# Side-chain changes in a nanobody against a LuxR-type domain

The target was an HTH LuxR-type domain-containing protein from Bacteroidota.

Target sequence, possibly one domain of the protein: MKGEIFIKPTLTRREEEILRLISQEYTSNEIARLLEISVRTVETHRKNLLIKTSSNSVVGLLKYAIQQGWVPGFYRNTKL

Starting nanobody, numbered sequentially rather than by an antibody scheme: EVQLVESGGGLVQPGGSLRLSCAASGRTSNTISTGWFRQAPGKGRELVASISVTGRAIYYPDSVEGRFTISRDNAKRMVYLQMNSLRAEDTAVYYCAADTVGSGGSGYDYWGQGTQVTVSS

Predicted complex (target, then binder):
Amino acid sequence: MKGEIFIKPTLTRREEEILRLISQEYTSNEIARLLEISVRTVETHRKNLLIKTSSNSVVGLLKYAIQQGWVPGFYRNTKL
Amino acid sequence: EVQLVESGGGLVQPGGSLRLSCAASGRTSNTISTGWFRQAPGKGRELVASISVTGRAIYYPDSVEGRFTISRDNAKRMVYLQMNSLRAEDTAVYYCAADTVGSGGSGYDYWGQGTQVTVSS
């Protein structure tokens, strides 16, 4: 399925939560423990985050989180 | 539900130091990070330091970097802010705040009562 319309990625609430934790350098094991889910579930969410944000790596995920304002104080300005 | 209590504020001369403490009680198992904010009269709250529970993610704005150091002791459920080389513009009420699982977009849903820091010549 290749229908491509530019839209802002729609993350689930859990995906947003995991991305925020990734941006604060939590590992998959730590995220799993904190959220009381399996590591496999965390890794599935991480994979989905890469797909939904069109990111190839954690750096891309971090850039996305900064743009959303989920990493307060990073780069120290309110505009991003 | 986490409860936070700040201490260590006071009056200090320019160039002096203070160490603020933030004691956490209640449910701390869902805390993601702790931040120190300050609010001067007539101004909004400003983040001046944050530290993840793991200690690996630490942030300071340029205004305090090199002068302030955040640290944590998870066994004691404490977060500290060491403030050195204090200036008059550091005068504010300092708050600690917790970012927890399930927080909204800004992240910081739990706040202490604040502790006054006054830097005056």

None of these binders was made or assayed; all structures and binding effects are computed predictions.

## 1. Thr54Tyr + Asp99Gln

The binder's Thr54, in CDR2, rested against target Tyr26. Asp99, in CDR3, formed a salt bridge with target Arg20 and a hydrogen bond with Gln24.

Relative to the starting design, the pair weakened the predicted association, and it was dropped. The variant could not be placed reliably on the target. Glutamine lacks the charge for a salt bridge, and tyrosine is much larger than threonine, so either change could have been responsible.

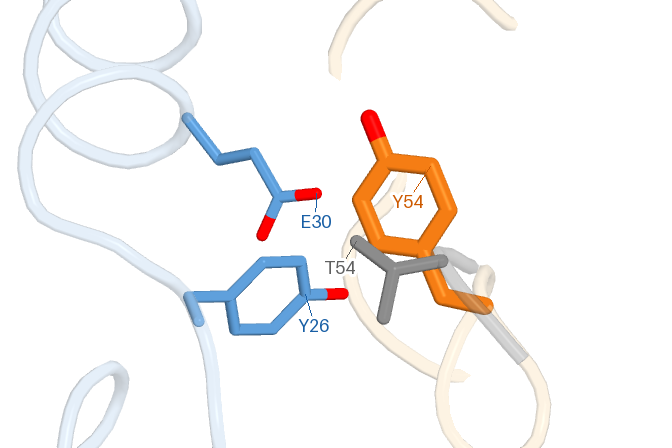
Thr54Tyr near target Tyr26 and Glu30, with the old side chain gray, the new one orange and target residues blue. Dashes in these pictures mark polar contacts in a single prediction; only those that persist from model to model count as bonds in the text.

## 2. Ile32Phe + Ser33Gln

In CDR1, Ile32 lay against target Leu21 and Tyr26, and its backbone hydrogen-bonded to Tyr26. Ser33 hydrogen-bonded to target Gln24.

With these changes, the target was expected to be held more weakly. No dependable binding mode emerged. Enlarging adjacent residues that already reached the target may have crowded the interface.

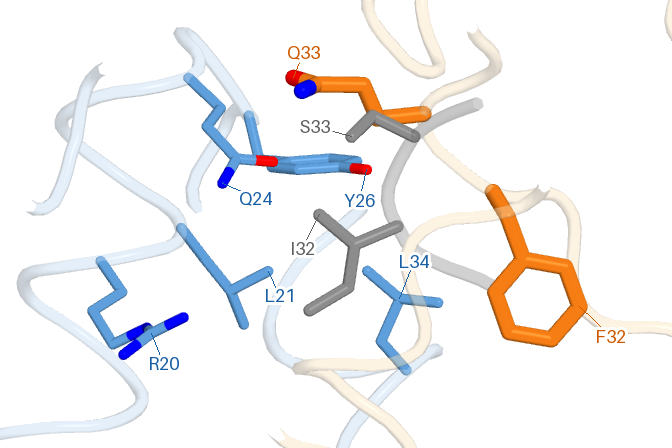
Ile32Phe + Ser33Gln beside target Leu21, Gln24 and Tyr26.

## 3. Ser29Ile + Ile32His

Ser29, also in CDR1, only grazed target Leu34, while Ile32 made the nonpolar contact with target Leu21 and Tyr26.

The changes left a weaker predicted binder, with an uncertain position on the target. Histidine's polar ring was plausibly a poor substitute for an aliphatic side chain here, although the added bulk at position 29 could also have mattered.

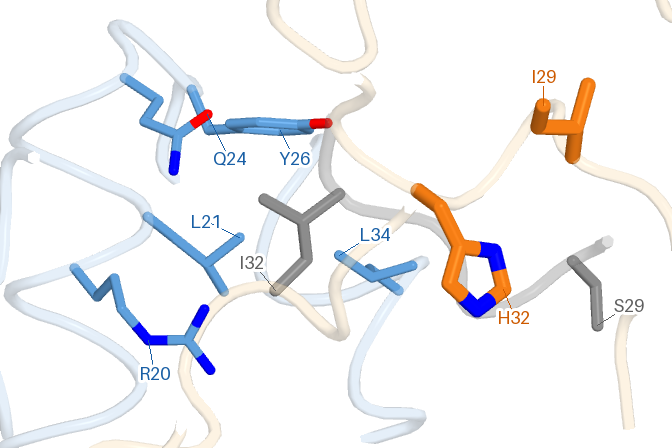
Ser29Ile + Ile32His, overlaid on the earlier pose, near target Leu21, Tyr26 and Leu34.

## 4. Ser33Arg + Ala57Leu

Both original residues met target Gln24, Ser33 through a hydrogen bond and Ala57, in CDR2, through close packing.

The pair weakened the modelled association, leaving the starting design as the running best. The complex could not be predicted with confidence. The space around target Gln24 may have been too tight for the longer side chains.

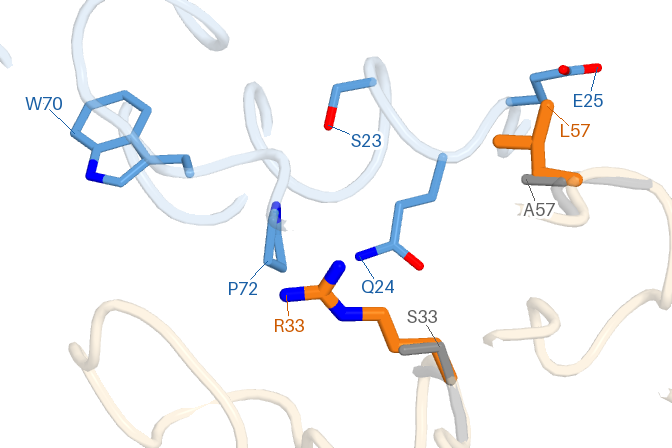
Ser33Arg + Ala57Leu, overlaid on the earlier pose, near target Ser23, Gln24 and Glu25.

## 5. Ser52Thr + Gly55Arg

In CDR2, Ser52 brushed target Gln24 and Tyr26, and Gly55 had no consistent contact with the target.

The variant was predicted to hold the target more tightly and became the running best. Thr52 now packed against both target residues, whereas Arg55 still found no stable partner. Threonine keeps serine's hydroxyl and adds a methyl group, which may have filled a small gap, but the contributions of the two changes were not separated.

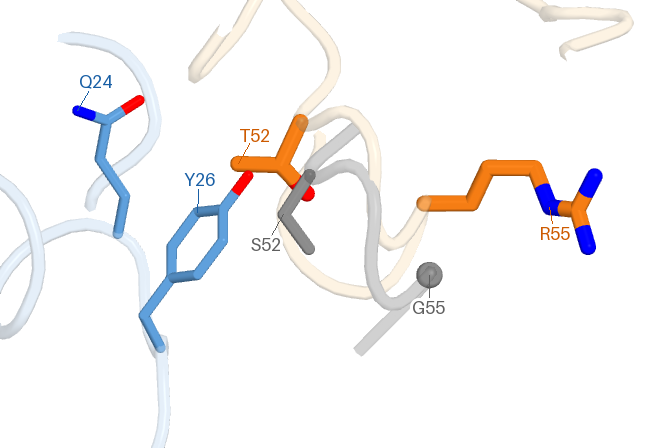
Ser52Thr + Gly55Arg with target Gln24 and Tyr26.

## 6. Ser29Gly + Ile58Val

Ser29 sat at the fringe of target Leu34, and Ile58, in CDR2, made only slight contact with target Asn77.

The pair gave a stronger predicted binder and was carried forward. Gly29 remained peripheral, but Val58 lay against target Thr78 and formed a backbone-to-backbone hydrogen bond with Arg76. The backbones of binder Arg55 and Arg56 also bonded to target Thr78, and binder Ala57 exchanged its contact with target Gln24 for Tyr75.

Valine favors an extended backbone, and its smaller size may have let the target's C-terminal loop settle alongside CDR2. A contribution from Gly29 could not be excluded.

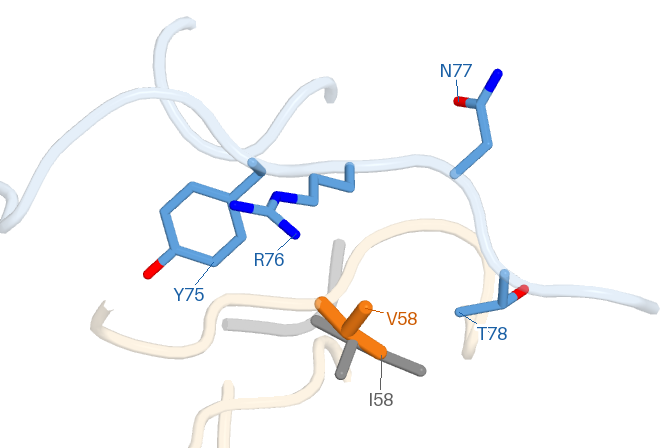
Ile58Val beside target Tyr75, Arg76, Asn77 and Thr78.

## 7. Gly107Leu

Gly107, in CDR3, made glancing contact with target Arg20.

Relative to the running best, leucine greatly weakened the predicted association. It did pack against target Arg20 and Trp70, and binder Asp62 gained a salt bridge with target Arg76. However, the backbone bonds from binder Arg55 and Arg56 to target Thr78 disappeared, as did the contact between binder Ala57 and target Tyr75. The local gain apparently came at the expense of the fit along CDR2.

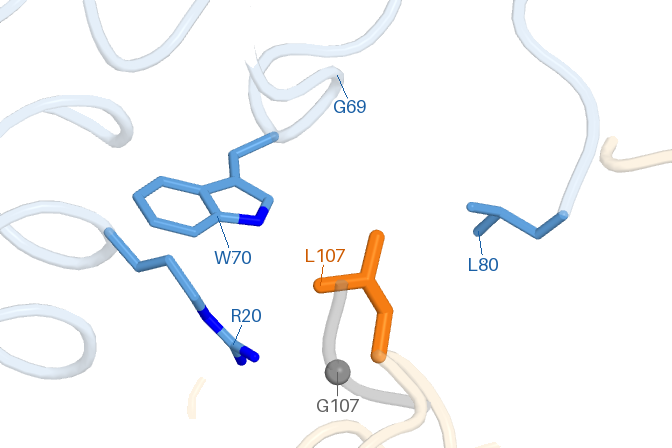
Gly107Leu near target Arg20, Gly69 and Trp70.

## 8. Thr31Ser + Ser106His

Thr31, in CDR1, lightly touched target Tyr26 and Leu34. Ser106, in CDR3, skimmed target Arg20, Gly69 and Trp70.

The target was expected to be held more weakly, and neither change was kept. Ser31 retained the light contacts, but His106 reached only Trp70. Backbone hydrogen bonds from binder Ser103 to target Arg20 and from binder Arg55 to target Thr78 were lost. The ring may have displaced CDR3, though the effect of Ser31 was not isolated.

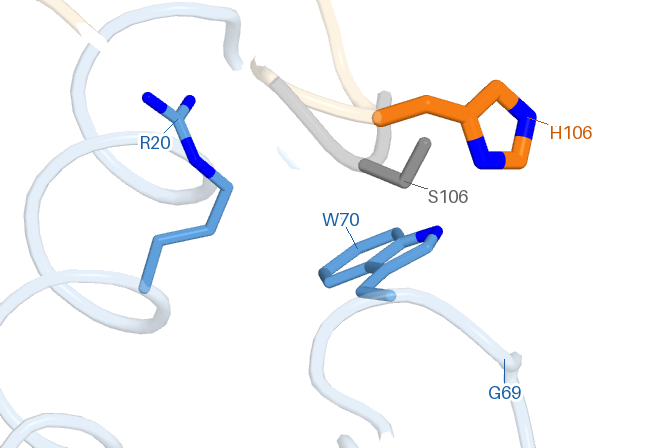
Ser106His near target Arg20, Gly69 and Trp70.

## 9. Ser106Thr

Ser106, on the margin of target Arg20, Gly69 and Trp70, was now changed alone.

Threonine made the nanobody a stronger predicted binder, and this became the running best. It touched the same residues just as lightly, so the contacts did not explain the gain. Its branched side chain may have steadied the glycine-rich loop.

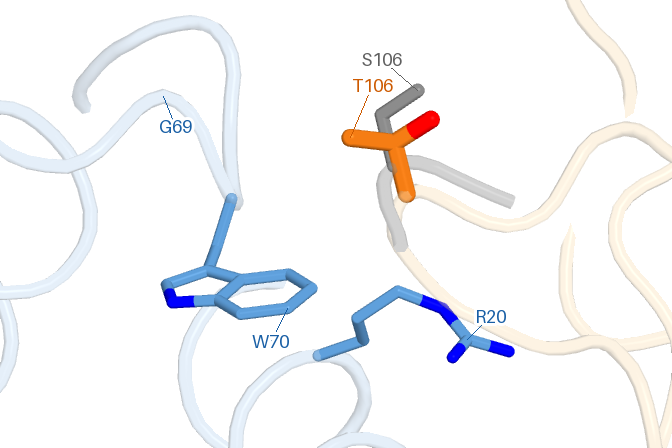
Ser106Thr beside target Arg20, Gly69 and Trp70.

## 10. Thr54Tyr + Val58Asn

Thr54 leaned on target Tyr26. Val58 lay against target Thr78 and paired its backbone with that of Arg76.

Together the changes sharply weakened the computed association and left no credible docking arrangement. Both variants containing Tyr54 had now behaved this way, suggesting limited room beside target Tyr26, but each carried a second change that could have accounted for it.

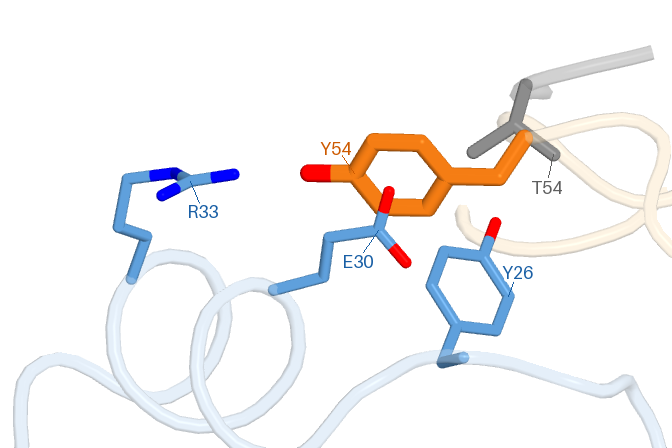
Thr54Tyr, overlaid on the earlier pose, near target Tyr26, Glu30 and Arg33.

## 11. Gly29Asn + Tyr59Lys

Gly29 lay just within reach of target Leu34. Tyr59, in CDR2, covered target Pro72, Gly73 and Tyr75 and hydrogen-bonded to the backbone of Pro72.

The variant was predicted to hold the target much more weakly. Asn29 stayed marginal, Lys59 lay against target Gly73 and Phe74, and the binder shifted. Binder Leu47 lost target Pro72, and binder Ser50 lost its packing and hydrogen bond with target Tyr75. A flexible, charged lysine probably could not replace the flat ring that supported this loop, although Asn29 may have contributed.

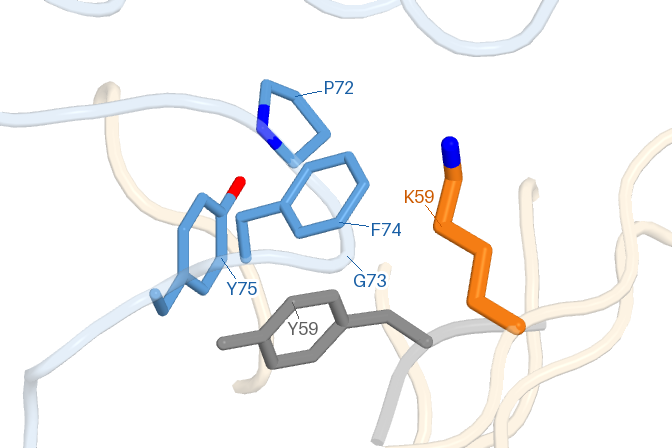
Tyr59Lys against target Pro72, Gly73, Phe74 and Tyr75.

## 12. Ser33Asp + Gly104Ala

Ser33 hydrogen-bonded to target Gln24, while Gly104, in CDR3, passed lightly over target Arg13, Glu16 and Arg20.

The pair left a far weaker predicted binder, with no well-defined complex. Aspartate may have buried a larger, charged group beside Gln24, or alanine may have restricted a turn that needed glycine.

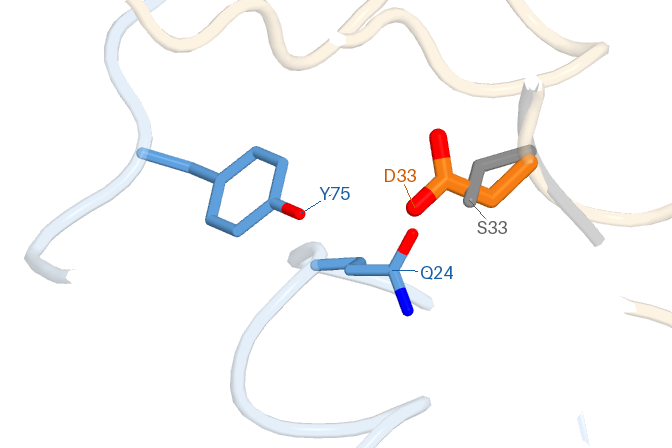
Ser33Asp, overlaid on the earlier pose, near target Gln24 and Tyr75.

## 13. Thr52Val

Thr52 was seated against target Gln24 and Tyr26.

Relative to the running best, valine greatly weakened the predicted association, and the binding mode became uncertain. Valine has nearly the shape of threonine, with a methyl in place of the hydroxyl. The hydroxyl, also present in the original serine, therefore seemed important, perhaps in organizing CDR2, since no hydrogen bond from it to the target had been identified.

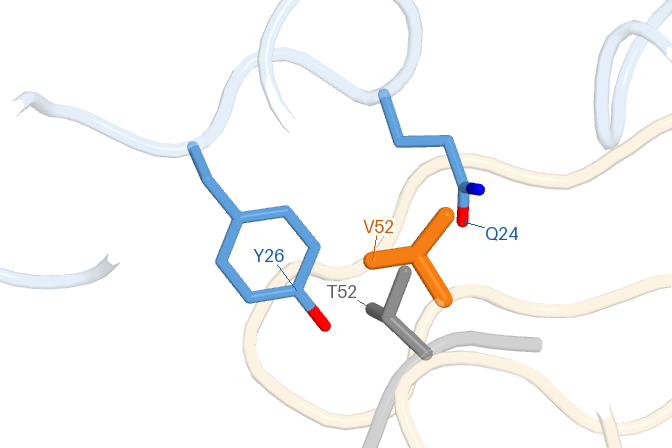
Thr52Val beside target Gln24 and Tyr26.

## 14. Gly29Ala + Ile32Phe

Gly29 bordered target Leu34. Ile32 nestled against target Leu21 and Tyr26, with its backbone bonded to Tyr26.

The target was expected to be held far more weakly, and the variant could not be docked convincingly. As with the earlier ring substitutions at position 32, the result suggested a site shaped for isoleucine, though none of those changes was made alone.

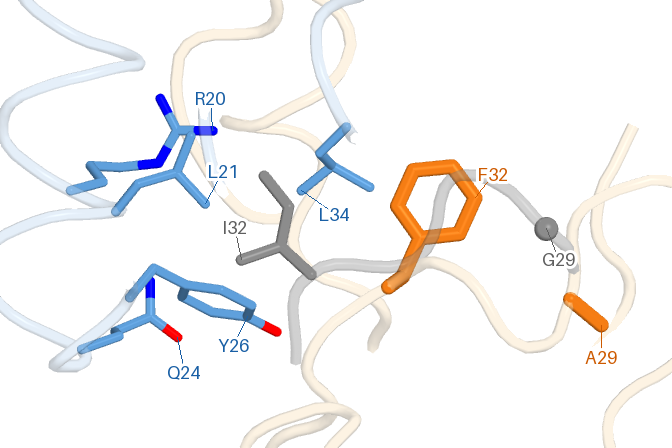
Gly29Ala + Ile32Phe, overlaid on the earlier pose, near target Leu21, Tyr26 and Leu34.

## 15. Ser50Ile + Gly105Leu

Ser50, in CDR2, both touched and hydrogen-bonded to target Tyr75. The backbone of Gly105, in CDR3, bonded to target Glu16 and Arg20.

The changes produced a much weaker predicted binder. Ile50 met target Phe74 instead of Tyr75, and Leu105 replaced the backbone bonds with packing against target Glu16, Arg20 and Trp70. The backbones of binder Arg55 and Arg56 slipped from target Thr78 to Asn77, binder Ala57 regained target Gln24, and binder Leu47 lost target Pro72. The added hydrophobic bulk seemed to cost polar contacts and push the target's loop out of register.

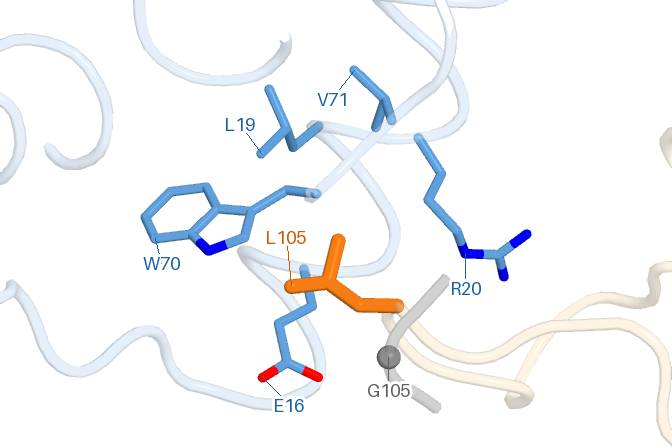
Gly105Leu near target Glu16, Arg20 and Trp70.

## 16. Thr52Trp

Thr52, bearing on target Gln24 and Tyr26, was replaced by the largest side chain.

Tryptophan severely weakened the modelled association, and no trustworthy pose was obtained. The indole ring removed the hydroxyl and probably overfilled a space that had accommodated serine and threonine.

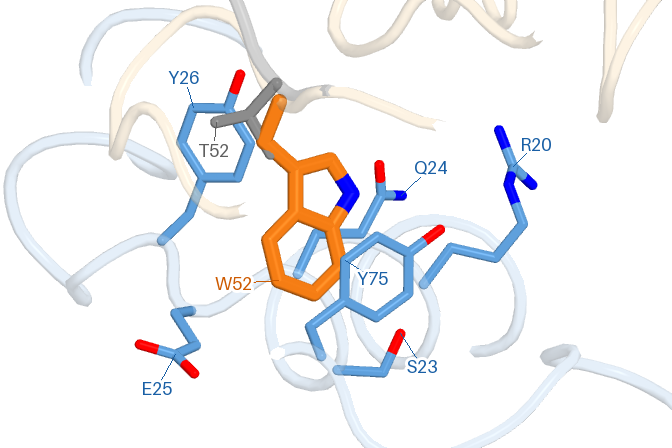
Thr52Trp, overlaid on the earlier pose, near target Gln24, Glu25, Tyr26 and Tyr75.

## 17. Val58Asn

Val58, which rested on target Thr78 and shared a backbone hydrogen bond with Arg76, was now changed alone.

The target was predicted to be held much more weakly. Asn58 made no lasting contact, and the binder moved. Its Ser50 lost target Tyr75 and its Thr52 lost target Gln24. New contacts from binder Ile32, Thr100 and Val101 to target Gln24, Arg20 and Leu21, respectively, did not compensate.

Asparagine is polar and less inclined than valine or isoleucine to an extended backbone, which probably undermined the pairing with the target's loop. This change alone could have explained the outcome of variant 10.

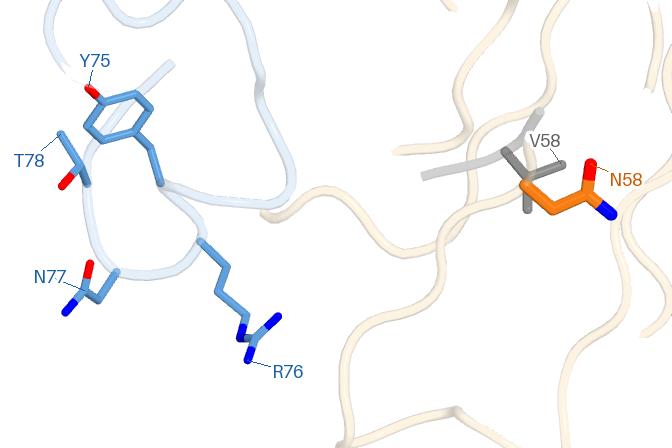
Val58Asn near target Tyr75, Arg76, Asn77 and Thr78.

## 18. Ser33Ala + Gly105Ser

Ser33 hydrogen-bonded to target Gln24, and the backbone of Gly105 bonded to target Glu16 and Arg20.

The pair left a stronger predicted binder and was adopted. Ala33 only brushed target Gln24, while the backbone of Ser105 bonded to target Arg13. Elsewhere in CDR3, Thr100 gained a backbone bond to target Arg20, and Val101 gained target Glu17 while losing Leu34. Binder Gly102 and Ser103 gave up backbone bonds to target Arg13 and Arg20, respectively.

The hydrogen bond at position 33 thus appeared dispensable, with small size perhaps mattering more. CDR3 may have found a better fit, but neither change could be credited alone.

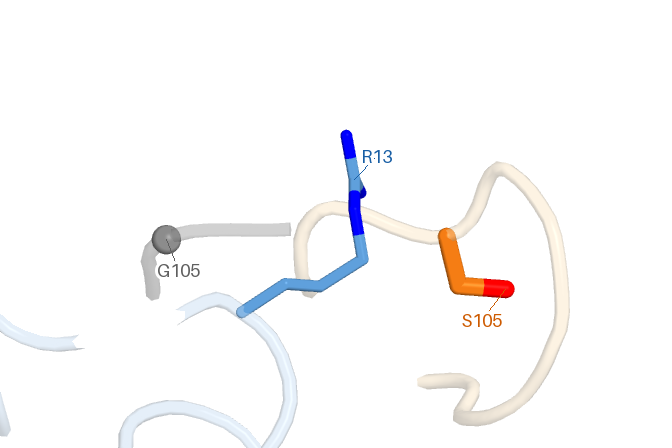
Gly105Ser near target Arg13, with the previous binder overlaid on the new pose.

## What the predictions favored

The best design was variant 18, carrying Ser29Gly + Ser33Ala + Ser52Thr + Gly55Arg + Ile58Val + Gly105Ser + Ser106Thr. It was predicted to bind far better than the starting nanobody, through a confidently modelled interface.

Final sequence: EVQLVESGGGLVQPGGSLRLSCAASGRTGNTIATGWFRQAPGKGRELVASITVTRRAVYYPDSVEGRFTISRDNAKRMVYLQMNSLRAEDTAVYYCAADTVGSGSTGYDYWGQGTQVTVSS

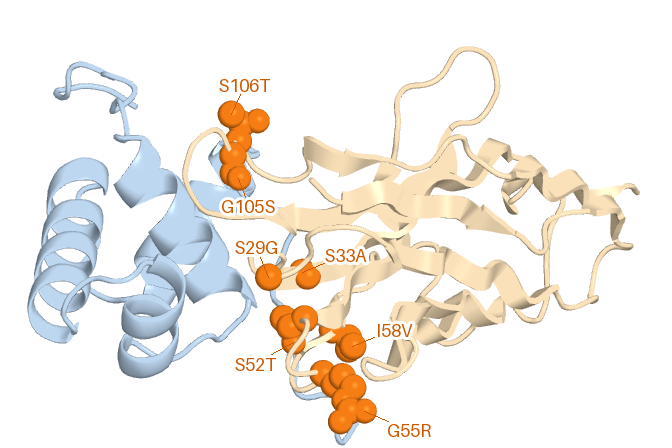
The final complex, with the target pale blue, the binder pale orange and side chains that differ from the start as orange spheres.

Around target Leu21, Gln24 and Tyr26, the predictions favored compact binder side chains: aliphatic Ile32, small Ala33, and threonines at 52 and 54. The clearest requirement was at 52, where both valine and tryptophan were very costly. Nearby, binder Arg56 supplied a positive charge for target Glu30.

Along the target's loop from Pro72 to Thr78, they favored backbone pairing with CDR2, supported by a branched, nonpolar Val58. Binder Tyr59 provided an aromatic surface, Ser50 a hydroxyl for target Tyr75, and framework Leu47 and Glu65 a nonpolar contact with target Pro72 and a salt bridge with Arg76.

On the target helix bearing Arg13, Glu17 and Arg20, the favored design kept acidic Asp99 opposite Arg20 and nonpolar Val101 against Leu21 and neighboring Leu35. Small residues from 104 to 107 probably let the CDR3 backbone approach closely enough to hydrogen-bond.

The predictions disfavored rings at binder positions 32 and 54, large or charged residues at 33, lysine at 59 and bulky side chains at 105 to 107, mostly on the evidence of paired changes. Asparagine at 58 and leucine at 107 were each costly alone. Overall, this target favored small adjustments that preserved the backbone fit over large side chains that added local contact.